Interviewer: The target is the ribonuclease VapC from Alphaproteobacteria: MIVIDASLALDLVLVTRDAKEIMARLNATDRAMAAPEVFDLEILQTIRRLRLSGSIDETRVDAAMGVFLSVPVERYSHAPLRRRIWDLRQNLTAYDAAYFALAEMLDAPLWTRDRKFAAVPGHVARVEIL

The starting binder is a nanobody, numbered sequentially along its chain: EVQLVESGGGTVQPGGSLRLSCEVSGTTFRIIFDGWDRQAPGKQRELVATIFSNGYTTYADSVKGRFAISRDKDKNTVYLEMNNLKPEDTAVYYCDVFGAKSGGPRFIFSWGQGTQVTVSS

In silico complex, binder last:
């Protein structure tokens, strides 16, 4: 398992220039992608924001939604993560802490495009900035 | 395993046309998208065109209106029709595929070996 966050998944669903290098790296691991359930809302909210701001047009939205609905990511409930999410509150929002808590629970690396995740203390998740 | 074989590259004069082909073979996966990228010497790889399983296509701004991506599902082949070629289109062109493996949250991604396109007078 590799836990992915919304920043990495957005590169994948928008098929950015960096997305294909990330996909190649993920493919070389032969591991499944995992995320907490909030992942879906984060992706949908970001696609919505990009469309409403005019940053992407309807064709790009339709393409991104097609990838998002088809990409094989295994979703995990927040219920077993709640205590750990709370314990991480000094350094992470609950939304971000869900990814760290899931990575710890699965003993899986956390792959992200968000450089700020590298400096977060107080966890044992194996964070990789791509 | 998935295998991609590109063909159709070559040398043409400015204003010329080429059709690239990429035959995709392999067992037991569902295509999410196919694409073409290119890389000129000393430059970063850039996206050229993508065709999604739902039929939508996207293009780099530099090729819109000149290039067309299509898929022949019966032949498992992706095409890139390149028209009104310019010297700046000179690059190695790579096809790629992203898909879901059967039976779970597994995926596959692969590039082909590339085919050279040279536009020179």
């Amino acid at each position: 398992m590799i836990v992915i966050d919304a920043s990495l998944a957005l590169d994948l669903v928008l098929v950015t220039r960096d997305a294909k290098e990330i996909m190649a790296r993920l493919n070389a691991t032969d591991r499944a992608m995992a995320a907490p359930e909030v992942f879906d809302l984060e992706i949908l909210q970001t696609i919505r924001r990009l469309r409403l701001s005019g940053s992407i047009d309807e064709t790009r939205v339709d393409a991104a939604m097609g990838v998002f609905l088809s990409v094989p990511v295994e979703r995990y409930s927040h219920a077993p993560l709640r205590r750990r999410i709370w314990d991480l509150r000094q350094n992470l929002t609950a939304y971000d802490a869900a990814y760290f808590a899931l990575a710890e629970m699965l003993d899986a690396p956390l792959w992200t495009r968000d450089r700020k995740f590298a400096a977060v203390p107080g966890h044992v998740a194996r964070v990789e900035i791509l | 395993e998935v295998q991609l074989v590109e063909s159709g590259g070559g040398t043409v004069q400015p204003g010329g046309s080429l059709r690239l082909s990429c035959e995709v073979s392999g067992t037991t996966f569902r295509i999410i998208f196919d694409g073409w990228d290119r890389q000129a010497p000393g430059k970063q790889r850039e996206l050229v065109a993508t065709i999604f399983s739902n039929g939508y296509t996207t293009y780099a701004d530099s090729v819109k209106g000149r290039f067309a991506i299509s898929r022949d599902k019966d032949k498992n082949t992706v095409y890139l029709e390149m028209n009104n070629l310019k010297p700046e289109d000179t690059a190695v062109y790579y096809c790629d595929v992203f898909g879901a493996k059967s039976g779970g949250p597994r995926f596959i991604f692969s590039w082909g070996q590339g085919t050279q396109v040279t536009v020179s007078s």

Where do they meet?

Designer: On a mostly helical surface. One target stretch runs from Val15 through Lys20 and Met23 to Asn27, and another from Thr59 through Val67 to Pro72. The nanobody uses its CDR loops and part of its framework. All structures and binding outcomes here are computed by a prediction model, not measured.

Interviewer: The first trial combines Ile32→Met and Phe33→Trp in CDR1 with Phe107→Met in CDR3. Do they make a better binder?

Designer: No, a much worse one, as predicted. Binder residue 32 shifts from the target's Val67 toward Val71, while Trp33 keeps the old ring's partners. Met107 loses the target's Asn27, and hydrogen bonds to its Arg17 and Asp62 disappear elsewhere. No single edit can be blamed.

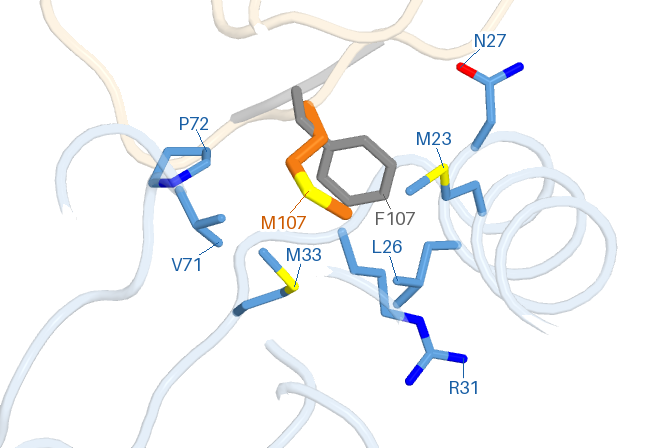
Phe107→Met near target Leu26, Asn27, Met33 and Pro72, with the old side chain gray, the new one orange and target residues blue. Dashes in these pictures mark polar contacts in a single prediction; the text goes by what most predictions agree on, which may be fewer bonds.

Interviewer: What's the effect of Arg106→Tyr, in CDR3?

Designer: Neutral, by prediction. Arginine hydrogen-bonds to the backbone of the target's Asp30 and rests on its Ala32. Tyrosine gives up the bond and lies against the target's Arg31 and Ala32, so that bond seems dispensable. We keep the starting design.

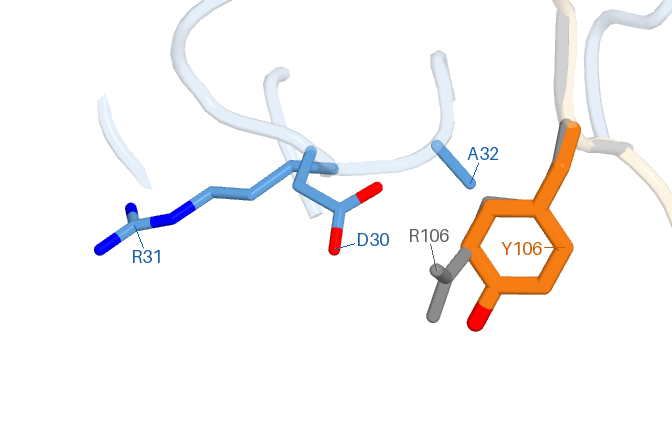
Arg106→Tyr beside target Asp30, Arg31 and Ala32.

Interviewer: With Phe109→Thr, also in CDR3, would you call the binder stronger or weaker?

Designer: Far weaker, in the model. The ring covers the target's Lys20, Met23 and Ala24, and its backbone hydrogen-bonds to Asn27. Threonine touches only Met23 and Asn27, without that bond, and hydrogen bonds to Arg17 and Asp62 go too. It is probably too small to cover this helix face.

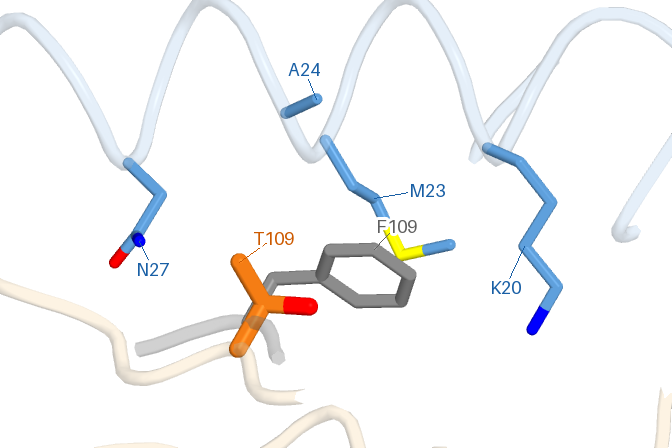
Phe109→Thr against target Lys20, Met23, Ala24 and Asn27.

Interviewer: If Arg106→Tyr, Phe107→Tyr and Phe109→Glu were the only differences from the best design so far, would binding remain the same?

Designer: No, it is predicted to fall sharply. The model cannot place this variant reliably, so there are no new contacts to read. Tyr106 was tolerated alone, which casts suspicion on the other edits. Both bring polar groups to largely nonpolar contacts, including the target's Leu26 and Met23.

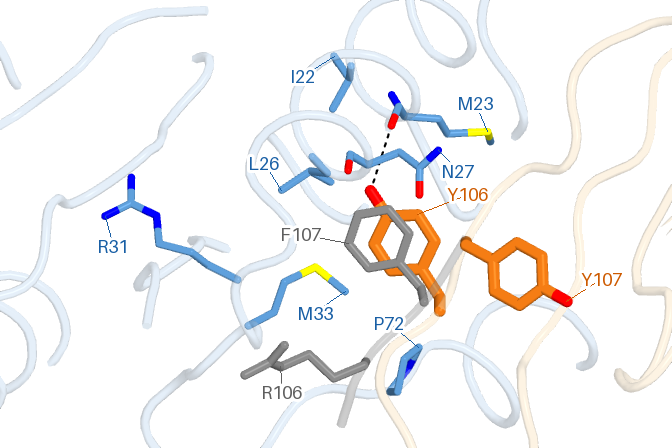
Phe107→Tyr and Arg106→Tyr near target Leu26, Asn27, Arg31 and Met33.

Interviewer: Is Ile32→Val, in CDR1, expected to enhance or reduce affinity?

Designer: It is expected to enhance it. Isoleucine touches the target's Val67 and Ser70, and valine only Val67. However, the binder's Phe33 now reaches Val67 too. Its Asn54 settles against the target's Ala63 and moves its hydrogen bond from the backbone of Asp62 to that of Thr59. Some packing on Lys20 is lost, but the shorter side chain may let the loops seat better. This becomes the best design so far.

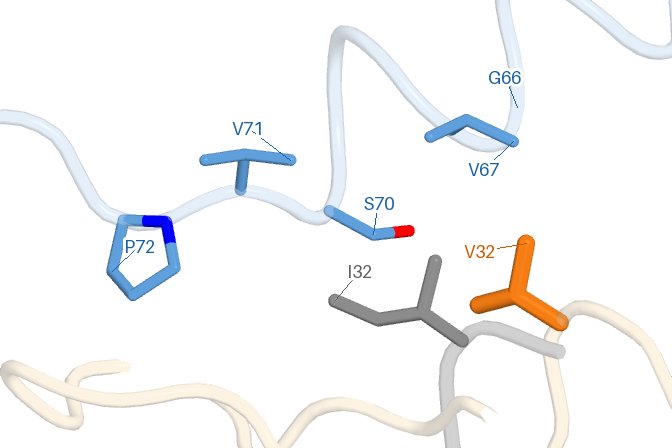
Ile32→Val beside target Val67 and Ser70.

Interviewer: Building on that, does Phe52→Met in CDR2 make a better binder?

Designer: No, the prediction is a much worse one. Phenylalanine spans the target's Val15, Ala63 and Val67, while methionine misses Val67. The contacts just gained by the binder's Phe33 and Asn54 also vanish. A flexible chain seems a poor substitute for a flat ring here, even though both are hydrophobic.

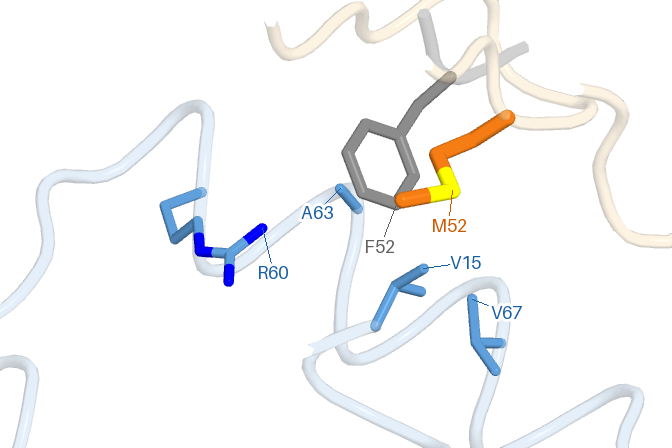
Phe52→Met among target Val15, Ala63 and Val67.

Interviewer: What's the effect of Phe52→Tyr and Tyr56→Met in CDR2, together with Phe107→Glu?

Designer: Strongly negative in the prediction, with no dependable binding arrangement. Previously, the binder's Tyr56 lay on the target's Thr59, Arg60 and Ala63, and its Phe107 on Met23, Leu26, Met33 and Pro72. Burying a charge in the latter patch would plausibly be costly, as might a hydroxyl at binder position 52, but the effects can't be separated.

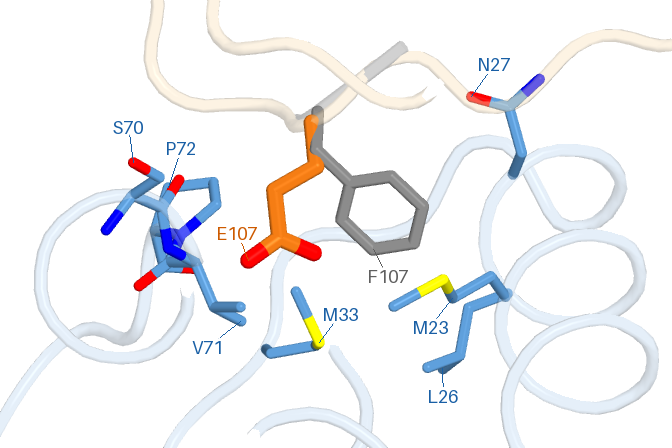
Phe107→Glu near target Met23, Leu26, Met33 and Pro72, with the variant laid onto the earlier design's pose.

Interviewer: Take Phe33→Tyr in CDR1, Thr58→Leu in CDR2 and Pro105→Arg in CDR3. Stronger or weaker?

Designer: Stronger, as modelled. Tyr33 keeps the target's Val15 and Val67 but leaves Met23. Leu58 reaches the target's Arg60, where threonine had no lasting contact. Arg105, like the proline, only grazes the target's Pro72. The binder's Leu47 also regains contact with the target's Lys20, and the backbone of its Ala49 hydrogen-bonds to that lysine. Extra packing may explain the gain, though no edit earns individual credit. All three carry forward in the best design so far.

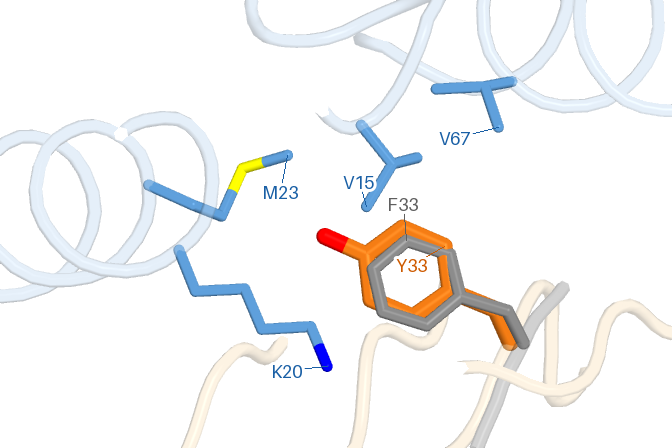
Phe33→Tyr among target Val15, Lys20, Met23 and Val67.

Interviewer: With Thr50→Ile in CDR2, plus Asp96→Gly and Phe107→Tyr in CDR3, would binding remain the same?

Designer: No, computed binding drops steeply, and the model finds no convincing placement. Thr50 was hydrogen-bonded to the target's Lys20, and Asp96 formed a salt bridge with it. Neither replacement side chain can do that, so the lysine's charge may be left short of partners. The hydroxyl on the binder's Tyr107 could also contribute.

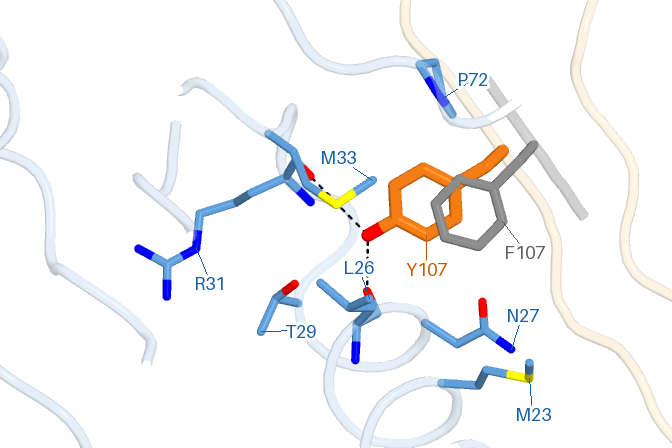
Phe107→Tyr near target Met23, Leu26, Asn27 and Met33.

Interviewer: Are Thr50→Met and Phe52→Leu, with Phe98→Leu in CDR3, expected to enhance or reduce affinity?

Designer: They are expected to reduce it greatly. Met50 keeps the target's Val15 but loses the hydrogen bond to Lys20. Leu52 leaves the target's Val15 and Val67, touching Ala63 and Gly66. Leu98 retains the target's Met23 but loses Ser70 and Val71. Polar bonding and aromatic coverage shrink together, and either could matter.

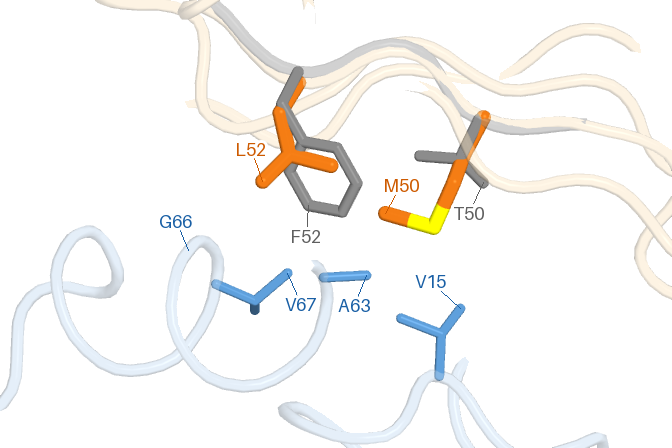
Phe52→Leu and Thr50→Met near target Val15, Ala63, Gly66 and Val67, with the old binder laid onto the new pose.

Interviewer: Does Arg106→Lys make a better binder?

Designer: No, it's predicted to be much the same. By now the arginine only brushes the target's Pro72. Lysine forms a salt bridge with the target's Asp30, but a charge pair at the rim may gain little over contact with water. Arginine stays.

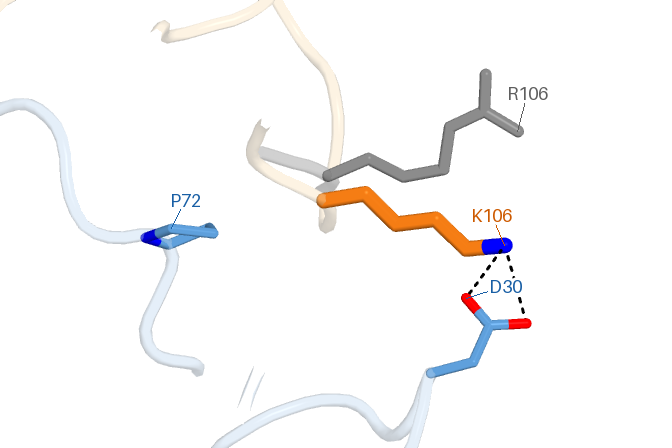
Arg106→Lys with target Asp30 and Pro72.

Interviewer: And the effect of Ile108→Leu, in CDR3?

Designer: Neutral, the model says. Isoleucine hardly meets the target's Asn27, and leucine has no persistent contact. Though it sits between two interface rings, this side chain appears to contribute little directly. The edit isn't kept.

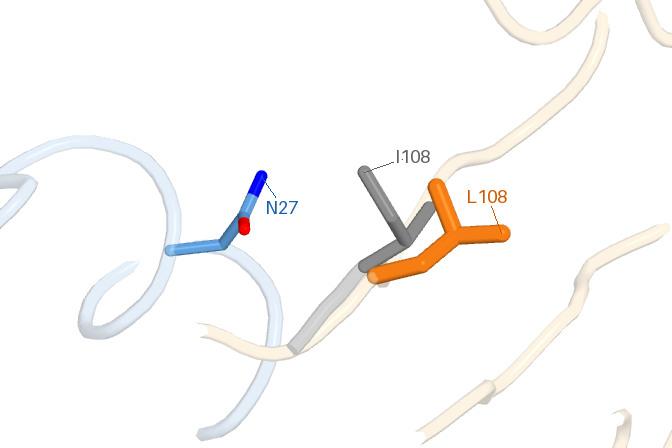
Ile108→Leu near target Asn27.

Interviewer: Would Ala100→Ser, in the same loop, be stronger or weaker?

Designer: Neither; predicted binding is comparable. Both small residues rest against the target's Ser70, and the added hydroxyl finds no hydrogen bond to the target. Alanine stays.

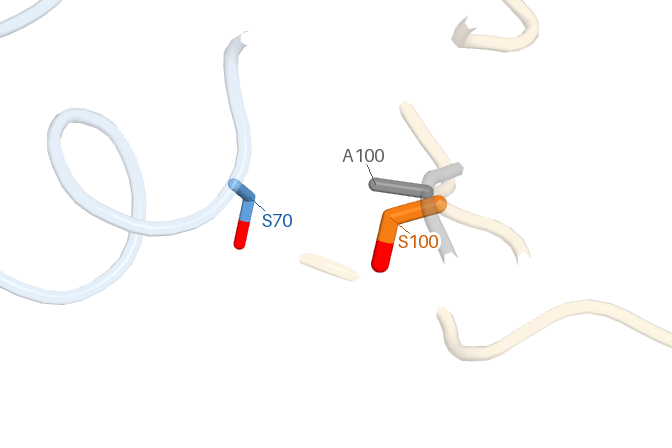
Ala100→Ser beside target Ser70.

Interviewer: If Tyr33→Asp were the only difference, would binding remain the same?

Designer: No, a large decrease is predicted. Aspartate forms a salt bridge with the target's Lys20 but abandons Val15 and Val67. Meanwhile, the binder's Asp37, Ala49 and Thr50 lose their bonds to that lysine. The new charge seems to displace existing partners while sacrificing the ring's packing.

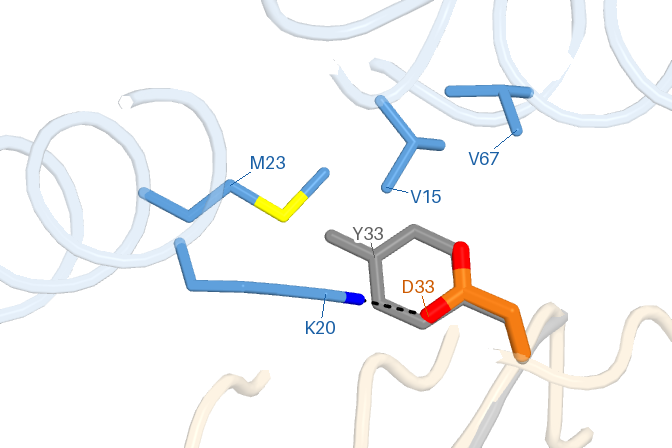
Tyr33→Asp among target Val15, Lys20, Met23 and Val67.

Interviewer: Are Thr57→Ala in CDR2, with Ala100→Ser and Gly104→Leu in CDR3, expected to enhance or reduce affinity?

Designer: They are expected to do neither. Binder residue 57 has no stable contact either way, residue 100 stays on the target's Ser70, and residue 104 still only skims its Pro72. The binder's Leu58 shifts from the target's Arg60 to Val15 without evident cost. These edits aren't kept.

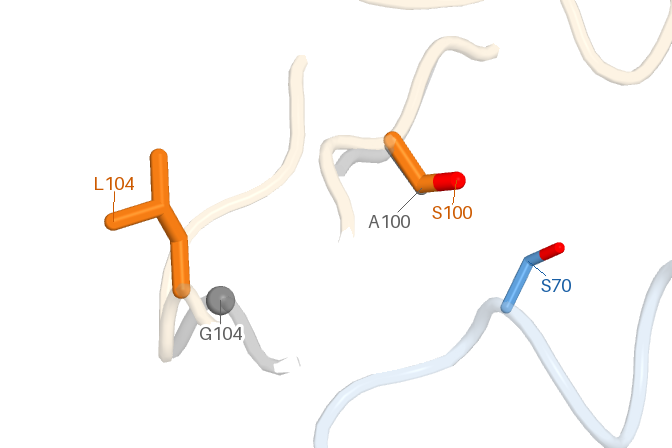
Ala100→Ser and Gly104→Leu, with target Ser70.

Interviewer: Which design is best overall?

Designer: The one carrying Ile32→Val, Phe33→Tyr, Thr58→Leu and Pro105→Arg. It is predicted to bind better than the start, with a confidently modelled interface: EVQLVESGGGTVQPGGSLRLSCEVSGTTFRIVYDGWDRQAPGKQRELVATIFSNGYTLYADSVKGRFAISRDKDKNTVYLEMNNLKPEDTAVYYCDVFGAKSGGRRFIFSWGQGTQVTVSS

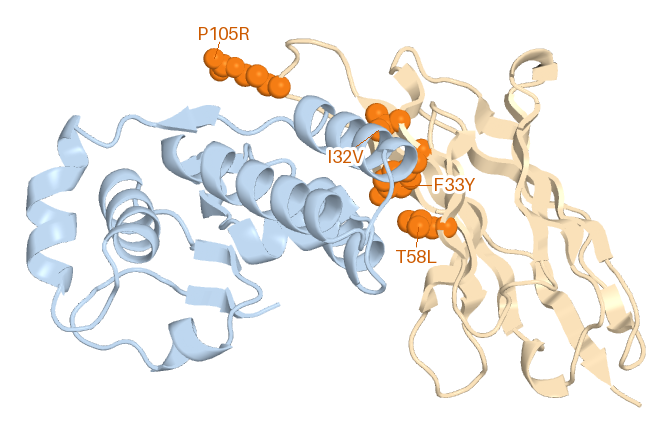
The whole final complex, with the target pale blue, the binder pale orange and side chains that differ from the start as orange spheres.

Interviewer: So what does this target want from a binder?

Designer: The predictions favor aromatic rings on its nonpolar patches, with polar partners around its Lys20. The binder's Tyr33 and Phe52 cover the target's Val15 and Val67, with a compact valine at binder position 32. The binder's Phe98, Phe107 and Phe109 surround the target's Met23, with Trp111 along the same helix. Binder residues Asp37 and Asp96, the Thr50 hydroxyl and the Ala49 backbone hold the lysine.

The predictions argue against replacing the rings at binder positions 52 and 109 with smaller or flexible side chains, or putting an acid at 33. Changing Phe98 or Phe107, or removing the lysine's partners at 50 and 96, also looks risky, though those edits appear only in combinations. Binder positions 57, 100, 104, 106 and 108 tolerate the substitutions tried, with no predicted gain.